# Side-chain swaps in an antibody Fv against a Micromonospora carrier domain

Let's begin with the surface that the binder covered: a mostly helical patch, edged by loop residues, where hydrophobic side chains lay among polar and charged ones. It belonged to our target, a carrier domain-containing protein from Micromonospora. Nothing here was measured; every structure and every outcome was computed.

The target sequence: MADADSTLDQLVALLLRRQGNPVDSIGPDDQLLDLAVDSIDMAYLMSHFERQYDADFADEDFELSRYVTVGDLAKAIDARING

The starting antibody Fv: VH: EVQLVESGGGLVQPGGSLRLSCAASGFTFSDYDMNWVRQAPGKGLEWVGEIENKIFLYTTHYAESVKGRFTISRDDSKNSLYLQMNSLKTEDTAVYYCARDPREVTPGTPNYNDEDPWGQGTTVTVSS VL: DIVMTQTPLSLSVTPGQPASISCKSSQSLDDFFLDNSLNWVLQKPGQSPQRLIYEWSYRDSGVPDRFSGSGSGTDFTLKISRVEAEDVGVYYCMQDADDYTFGQGTKLEIK

Predicted starting complex, target first:
Amino acid sequence: MADADSTLDQLVALLLRRQGNPVDSIGPDDQLLDLAVDSIDMAYLMSHFERQYDADFADEDFELSRYVTVGDLAKAIDARING
Amino acid sequence: EVQLVESGGGLVQPGGSLRLSCAASGFTFSDYDMNWVRQAPGKGLEWVGEIENKIFLYTTHYAESVKGRFTISRDDSKNSLYLQMNSLKTEDTAVYYCARDPREVTPGTPNYNDEDPWGQGTTVTVSS
Amino acid sequence: DIVMTQTPLSLSVTPGQPASISCKSSQSLDDFFLDNSLNWVLQKPGQSPQRLIYEWSYRDSGVPDRFSGSGSGTDFTLKISRVEAEDVGVYYCMQDADDYTFGQGTKLEIK
Repeated sequence: MADADSTLDQLVALLLRRQGNPVDSIGPDDQLLDLAVDSIDMAYLMSHFERQYDADFADEDFELSRYVTVGDLAKAIDARING
Repeated sequence: EVQLVESGGGLVQPGGSLRLSCAASGFTFSDYDMNWVRQAPGKGLEWVGEIENKIFLYTTHYAESVKGRFTISRDDSKNSLYLQMNSLKTEDTAVYYCARDPREVTPGTPNYNDEDPWGQGTTVTVSS
Repeated sequence: DIVMTQTPLSLSVTPGQPASISCKSSQSLDDFFLDNSLNWVLQKPGQSPQRLIYEWSYRDSGVPDRFSGSGSGTDFTLKISRVEAEDVGVYYCMQDADDYTFGQGTKLEIK
């Protein structure tokens, strides 16, 4: 089931396993900037969800500057998948 | 201690089918991605495929040599991994191992295990 | 499609002497996940494979400290500081950054 909680769980799991991850726990209110997420990381994340759900995201969806928190990103991804 | 036990191997004719099982114990099976690896007689190790855990929706990936013929599945309630092999060819003759990905996959703090035994393997022979 | 290339493919070592095995990947193993997703696996004669090193340098439980891994990016090395008779077998490097790929194997023998 691809719901908001499932998308958030996947995103958190990816970020926690990410090389260079500076923290021991991640929640929806954490800021992507504080986690040191960069454009290369963002490209991987969005491509992962494209493959996972056979989705076709727009180029603008890959822009890190569009998102502030982990939760913001999860909601955007979920909206694209279900929308 | 982590244990993986493969079973279901045997002799089968080309074009036949066979289903392998891997019984897991000593760890939380549902927190890990699982892999099948094989070794043809006198050859090196070859990855067969992977199944991801529940968080990533049990997504599967396959080596090109088996894609479309093999299907990996799992039953987390039985701590079991499966490999359904169809349209078998003589080149599929090998010892088949199941292997756990060492990285835990959860929405909580991940653990990277320093104990990752492989099973003893189960032998598949595809021959007329 | 990451290709793993091992050198040498065969190594004959006097007991007590060091040994070194090189593994090169066709592209960087610095991926989104943990640094240098490279593992070293030993298959002793007649036995199942066993992992020795994960994440390029961490030893699995029970692996003697004479085994050490090093490297980064595309170049990795397994070293055995003093080879013992029990170290005989085939050593494989394996990447797990994008699916799995194994090197060809390096056969270690005692001379």

Numbering runs sequentially along each chain, without an antibody numbering scheme. I'll mark binder residues as heavy or light, so any residue without that label is the target's. Each mutant was built from, and compared with, the best design so far, which I'll call the template.

## Heavy L57N

With heavy L57N, in CDR-H2, predicted binding deteriorated versus the template. The leucine had rested against target Y53, and the asparagine hydrogen-bonded to that tyrosine instead. Apparently the polar bond was a poor trade for the nonpolar contact.

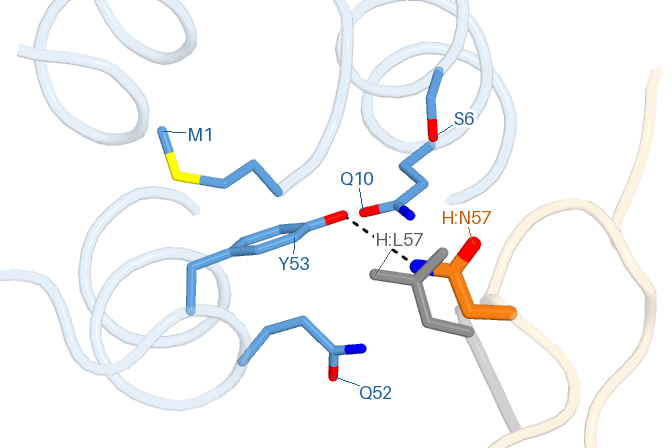
Heavy L57N, with the old side chain in gray, the new one in orange, and target residues including Q52 and Y53 in blue. These views use one predicted model apiece and draw its polar contacts as dashes; the description keeps to bonds found in a majority of the models.

## Heavy F56Y and heavy V105D

Heavy F56Y with heavy V105D is worth a look, because the pair severely impaired modelled binding. Heavy F56 had nestled among target Q10, A13, L14 and H48, while heavy V105, in CDR-H3, only grazed R17. The mutant could not be placed reliably on the target, and this pair alone cannot tell us which swap was responsible.

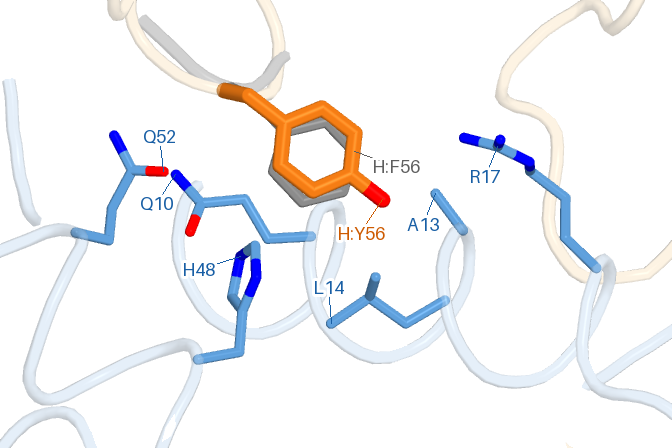
Heavy F56Y with target Q10, A13, L14 and H48.

## Light F33D

When light F33D went into CDR-L1, what we saw was looser predicted binding. The ring had lain against target L14, R17 and Y44, whereas aspartate merely brushed I40 and Y44. Its neighbor, light F32, lost L14, R18 and a backbone hydrogen bond to Q19. New contacts, including a salt bridge from heavy D33 to target R17, seemingly could not make up for the missing ring.

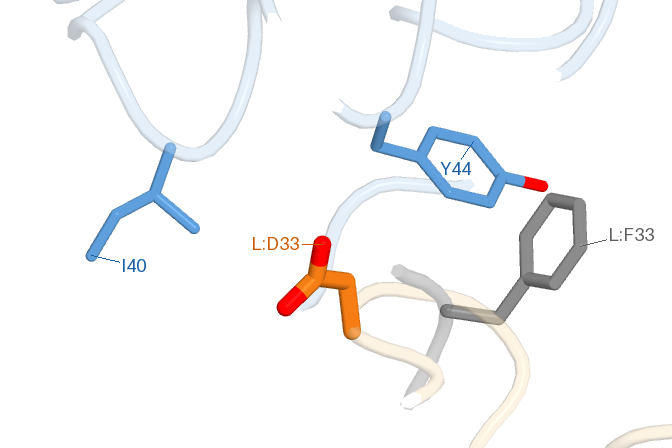
Light F33D with target I40 and Y44.

## Heavy V105Y

The change was heavy V105Y, and the computed hold on the target was neither much tighter nor much looser. Valine had hardly reached target R17; tyrosine leaned on it and made a hydrogen bond. Those added contacts brought no clear benefit, so the starting design remained the template.

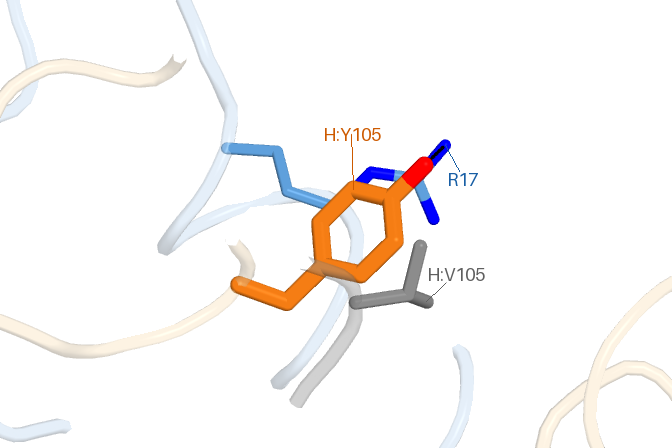
Heavy V105Y with target R17.

## Light D35G

For light D35G, in CDR-L1, the predicted binding outcome against the template was a gain. Both aspartate and glycine only skimmed target Q19, but the surroundings rearranged. Light F33 picked up R18 and D41, while light F32 let go of L14 and R18. Heavy D33 formed a salt bridge with target R17, and the positive charge of heavy R103 no longer sat close to that arginine.

Perhaps glycine's flexibility, or the removal of a charge, let the loop settle differently. This mutant became the template.

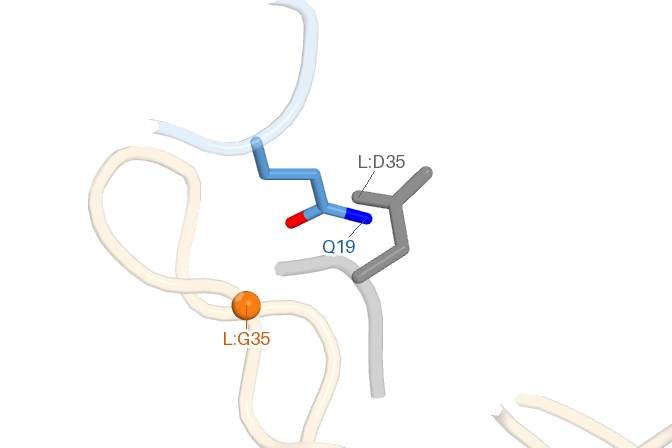
Light D35G with target Q19.

## Light F33L

With light F33L, modelled binding fell below the template's. Leucine kept target L14, R18, D41 and Y44, along with the backbone hydrogen bond that this position now made to Q19, but it no longer reached L45. The smaller side chain probably filled the site less completely than the ring.

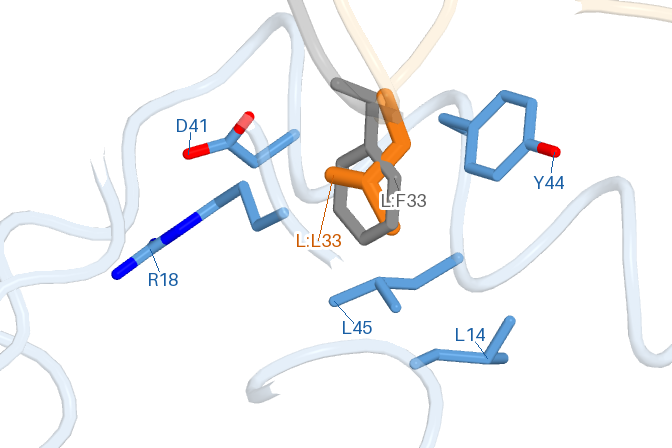
Light F33L with target L14, R18, D41, Y44 and L45.

## Heavy V105Y on the light D35G template

Heavy V105Y deserves a second look, because on this template, too, it hardly moved predicted binding. Valine by now touched both A13 and R17 on the target, and tyrosine kept only R17. The position seemed to tolerate either size, and valine stayed.

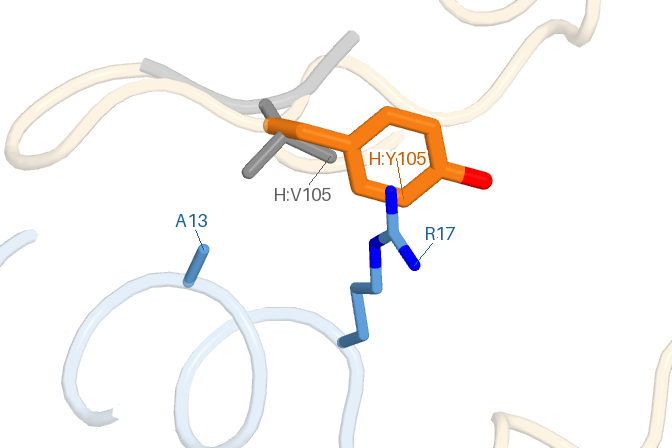
Heavy V105Y with target A13 and R17.

## Heavy L57I

When heavy L57I was introduced, we saw looser computed binding. Both isomers sat against target Q52 and Y53, so the contacts don't explain the loss. Isoleucine branches closer to the backbone, which may have suited this loop less well.

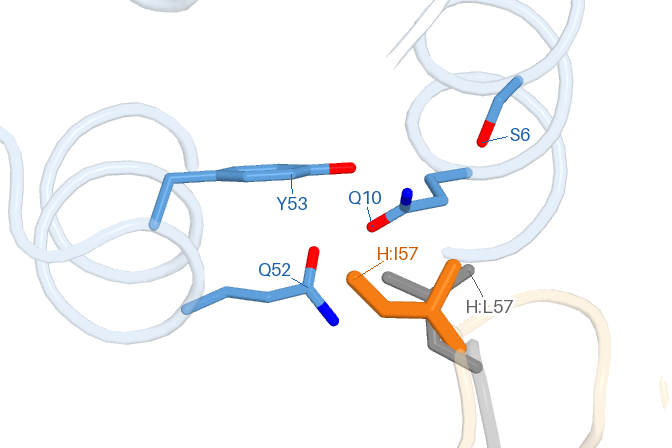
Heavy L57I with target S6, Q10, Q52 and Y53.

## Heavy T106Y

Here the change was heavy T106Y, in CDR-H3, and the predicted hold stayed about the same. Threonine and tyrosine each made only glancing contact with target L16, although heavy P107 settled against that leucine in the mutant. The larger ring apparently found little to do, and the swap was not kept.

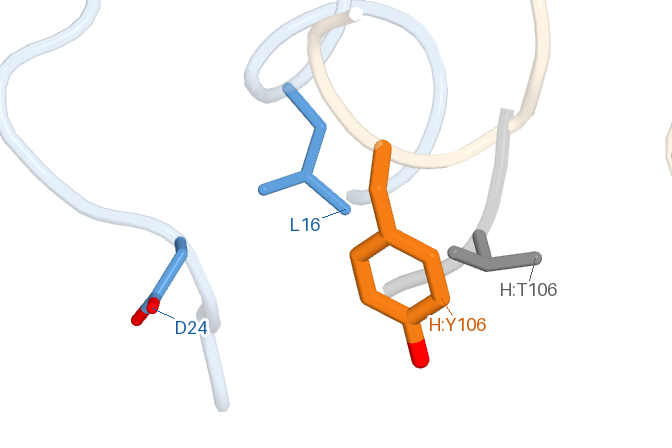
Heavy T106Y with target L16 and D24.

## Heavy F56Y

For heavy F56Y alone, the modelled binding outcome relative to the template was a large loss. Phenylalanine had fitted among target Q10, A13, L14 and H48; with tyrosine, no trustworthy arrangement of the complex emerged. Remember that the only difference was a hydroxyl group. The site may have lacked room for it, or a partner to compensate for burying it.

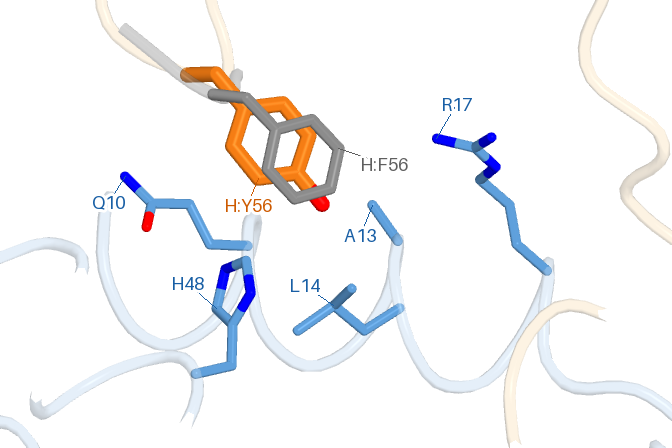
Heavy F56Y with target Q10, A13, L14, R17 and H48.

## Heavy P107R and light F32G

With heavy P107R and light F32G together, predicted binding improved over the template. In CDR-H3, the proline had brushed target V12 and L16, and the arginine brushed only L16. In CDR-L1, the phenylalanine by now scarcely met Q19, and the glycine lay at the fringe of I40 and D41.

Such faint contacts don't explain the gain, and neither swap was tested alone. Both were carried into the new template.

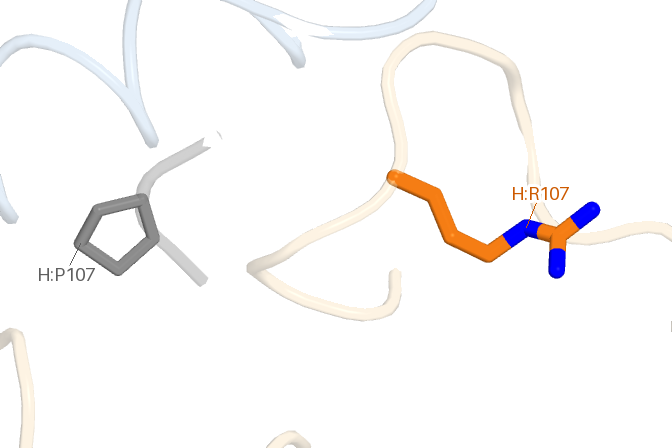
Heavy P107R, with no target residue near enough to be drawn.

## Light F33M

Light F33M merits attention, because it impaired computed binding. Methionine retained all of the ring's partners, including the backbone bond to target Q19, and even added L15. Elsewhere, light D31 gained Y44 and heavy L57 lost Q52. Taken with the aspartate and leucine mutants, this suggests that a flat, rigid ring mattered more than reach alone.

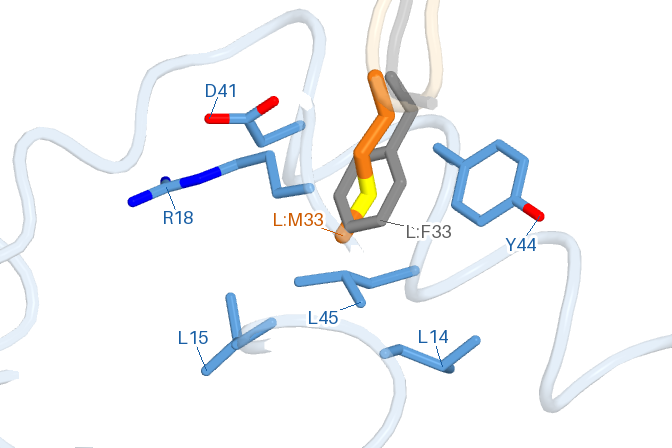
Light F33M with target L14, L15, R18, D41, Y44 and L45.

## Heavy P110V

When heavy P110V entered CDR-H3, what we saw was tighter predicted binding. In the template, the proline had no consistent contact with the target, whereas valine lay against A13, L16 and R17. Nearby, heavy R107 now met target D9 in a salt bridge, and heavy G108 made a backbone-to-backbone hydrogen bond with I26. Heavy L57 lost Q52.

Valine suited the nonpolar face of that helix, and removing proline's constraint may also have let the loop close in. This mutant became the template.

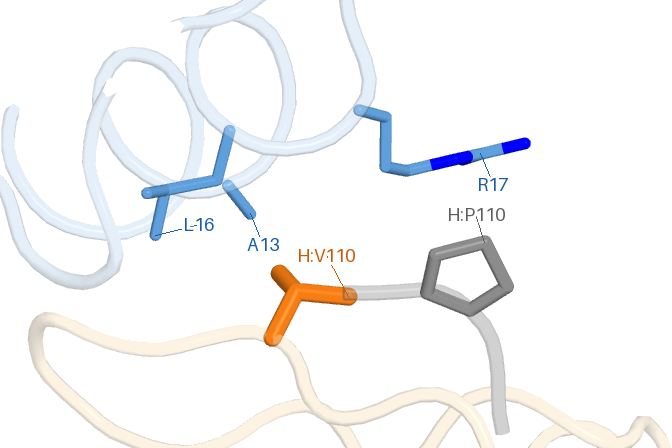
Heavy P110V with target A13, L16 and R17.

## Heavy F56G and light G32A

The changes were heavy F56G and light G32A, and the expected hold was far looser. Heavy F56 had occupied its site by target Q10, A13, L14 and H48, while light G32 had only grazed I40 and D41. The mutant's position on the target was too uncertain to interpret. Losing the ring is the likelier cause, though the swaps were not separated.

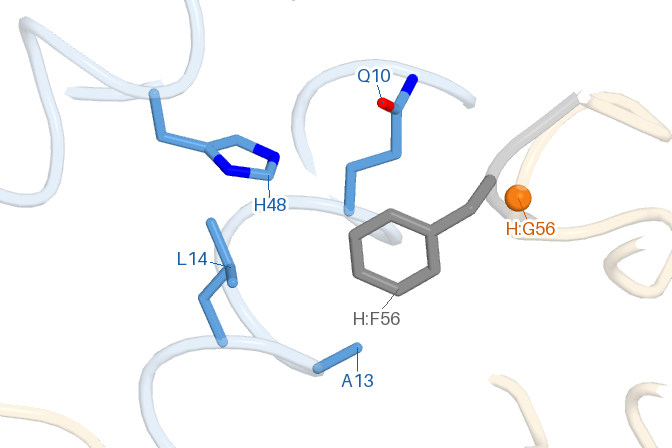
Heavy F56G with target Q10, A13, L14 and H48.

## Heavy L57G

For heavy L57G, the predicted binding outcome against the template was a large loss. Leucine had leaned on target Y53, while glycine made no lasting contact, and neighboring heavy F56 lost touch with H48. The leucine may therefore have both covered the tyrosine and helped to position the adjacent ring.

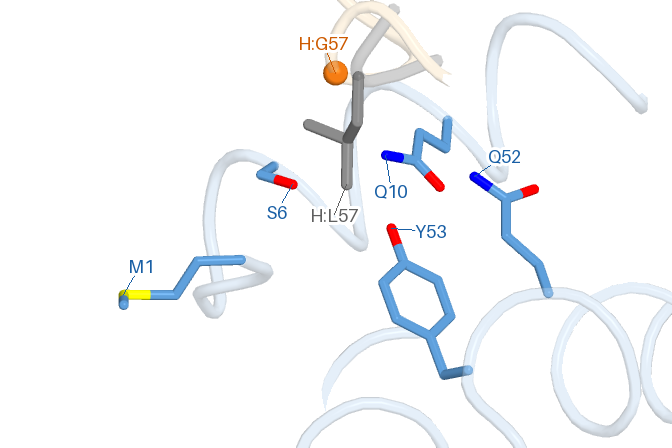
Heavy L57G with target residues including Q10, Q52 and Y53.

## Heavy F56E

With heavy F56E, computed binding deteriorated sharply versus the template. Glutamate gave up target L14 and H48 and hardly reached Q10 and A13. On either side, heavy I55 lost its packing and backbone hydrogen bond with Q10, and heavy L57 lost Y53, although heavy T109 gained S25. A charge in this largely nonpolar site probably unseated that stretch of CDR-H2.

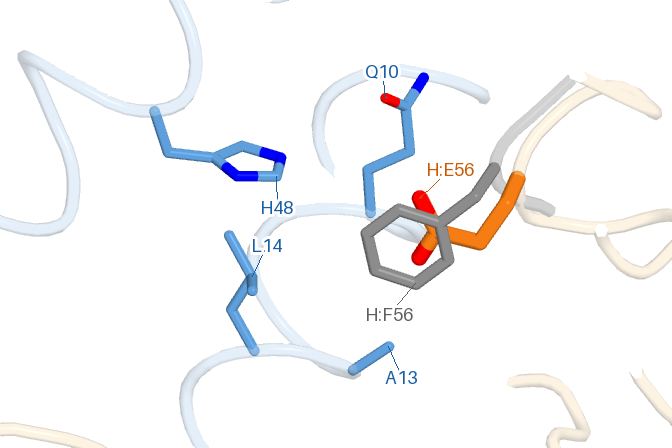
Heavy F56E with target Q10, A13, L14 and H48.

## Heavy I55D and heavy F56N

Heavy I55D with heavy F56N is worth a pause, because the pair greatly weakened predicted binding. The isoleucine had lain along target D9 and Q10, next to the phenylalanine's site, and the mutant gave no dependable placement. Aspartate might have repelled D9, and asparagine offered little nonpolar surface, but we cannot divide the blame.

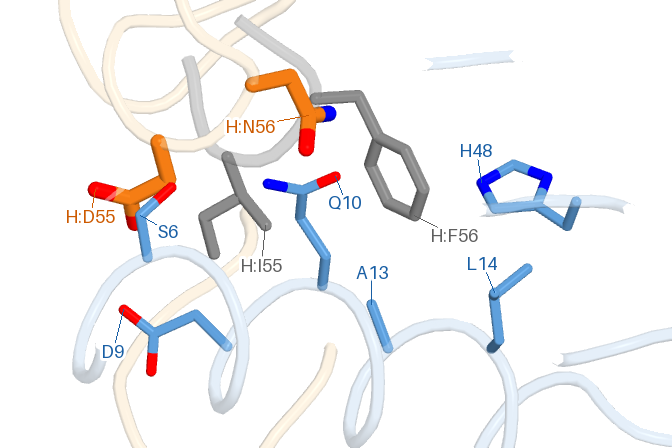
Heavy I55D and heavy F56N with target D9, Q10, A13, L14 and H48.

## Heavy F56L and light W56T

When heavy F56L and light W56T came in together, we saw much looser modelled binding. Leucine kept target Q10, A13 and L14 but missed H48, while heavy I55 lost Q10 and heavy L57 shifted from Y53 to Q10. In CDR-L2, the tryptophan had only skimmed Q19, and threonine made no stable contact.

A regained salt bridge between heavy D33 and target R17 did not rescue the mutant. The disturbance in CDR-H2 points toward heavy F56L, without isolating it.

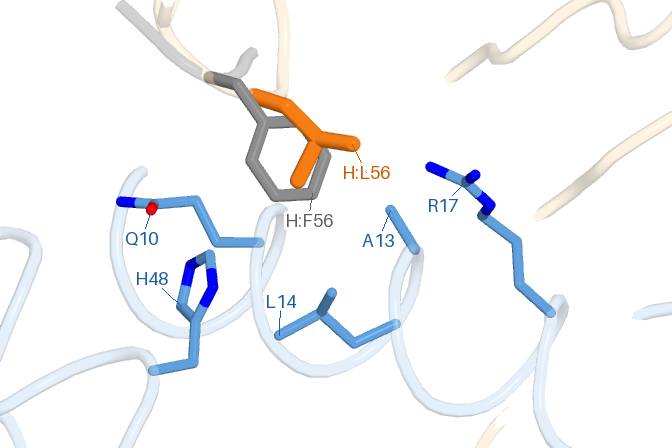
Heavy F56L with target Q10, A13, L14, R17 and H48.

## Light D35G, light F32G, heavy P107R and heavy P110V together

The best design overall carried these four swaps. Its predicted binding was far better than the starting design's, and its interface was modelled with confidence.

Its sequence: VH: EVQLVESGGGLVQPGGSLRLSCAASGFTFSDYDMNWVRQAPGKGLEWVGEIENKIFLYTTHYAESVKGRFTISRDDSKNSLYLQMNSLKTEDTAVYYCARDPREVTRGTVNYNDEDPWGQGTTVTVSS VL: DIVMTQTPLSLSVTPGQPASISCKSSQSLDDGFLGNSLNWVLQKPGQSPQRLIYEWSYRDSGVPDRFSGSGSGTDFTLKISRVEAEDVGVYYCMQDADDYTFGQGTKLEIK

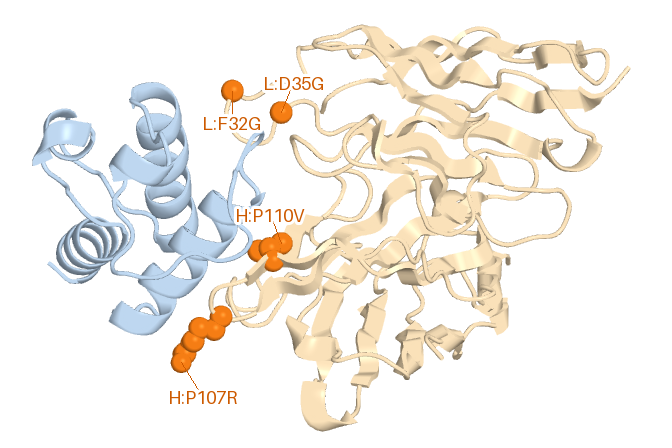
The whole final complex, with the target in pale blue, the binder in pale orange, and side chains that differ from the start as orange spheres.

So what did this target want from a binder? Above all, the predictions favored two phenylalanines. Heavy F56 sat among target Q10, A13, L14 and H48. Light F33 sat among L14, R18, D41, Y44 and L45, with its backbone bonded to Q19.

Around the rings, the favored design placed aliphatic side chains: heavy I55 on D9 and Q10, heavy L57 on Y53, heavy V110 on A13, L16 and R17, and light L34 on R17 and Y44. Polar links ran from heavy T59 to Q52, from heavy R107 to D9, and from the heavy G108 backbone to I26. The predictions also favored glycine at light 35, and glycine at light 32 when paired with arginine at heavy 107.

Extra bulk at heavy 105 or 106 bought nothing clear. What the predictions argued against was a hydroxyl or a negative charge at heavy 56, the loss of either aromatic ring, and the replacement of heavy L57, even by its own isomer.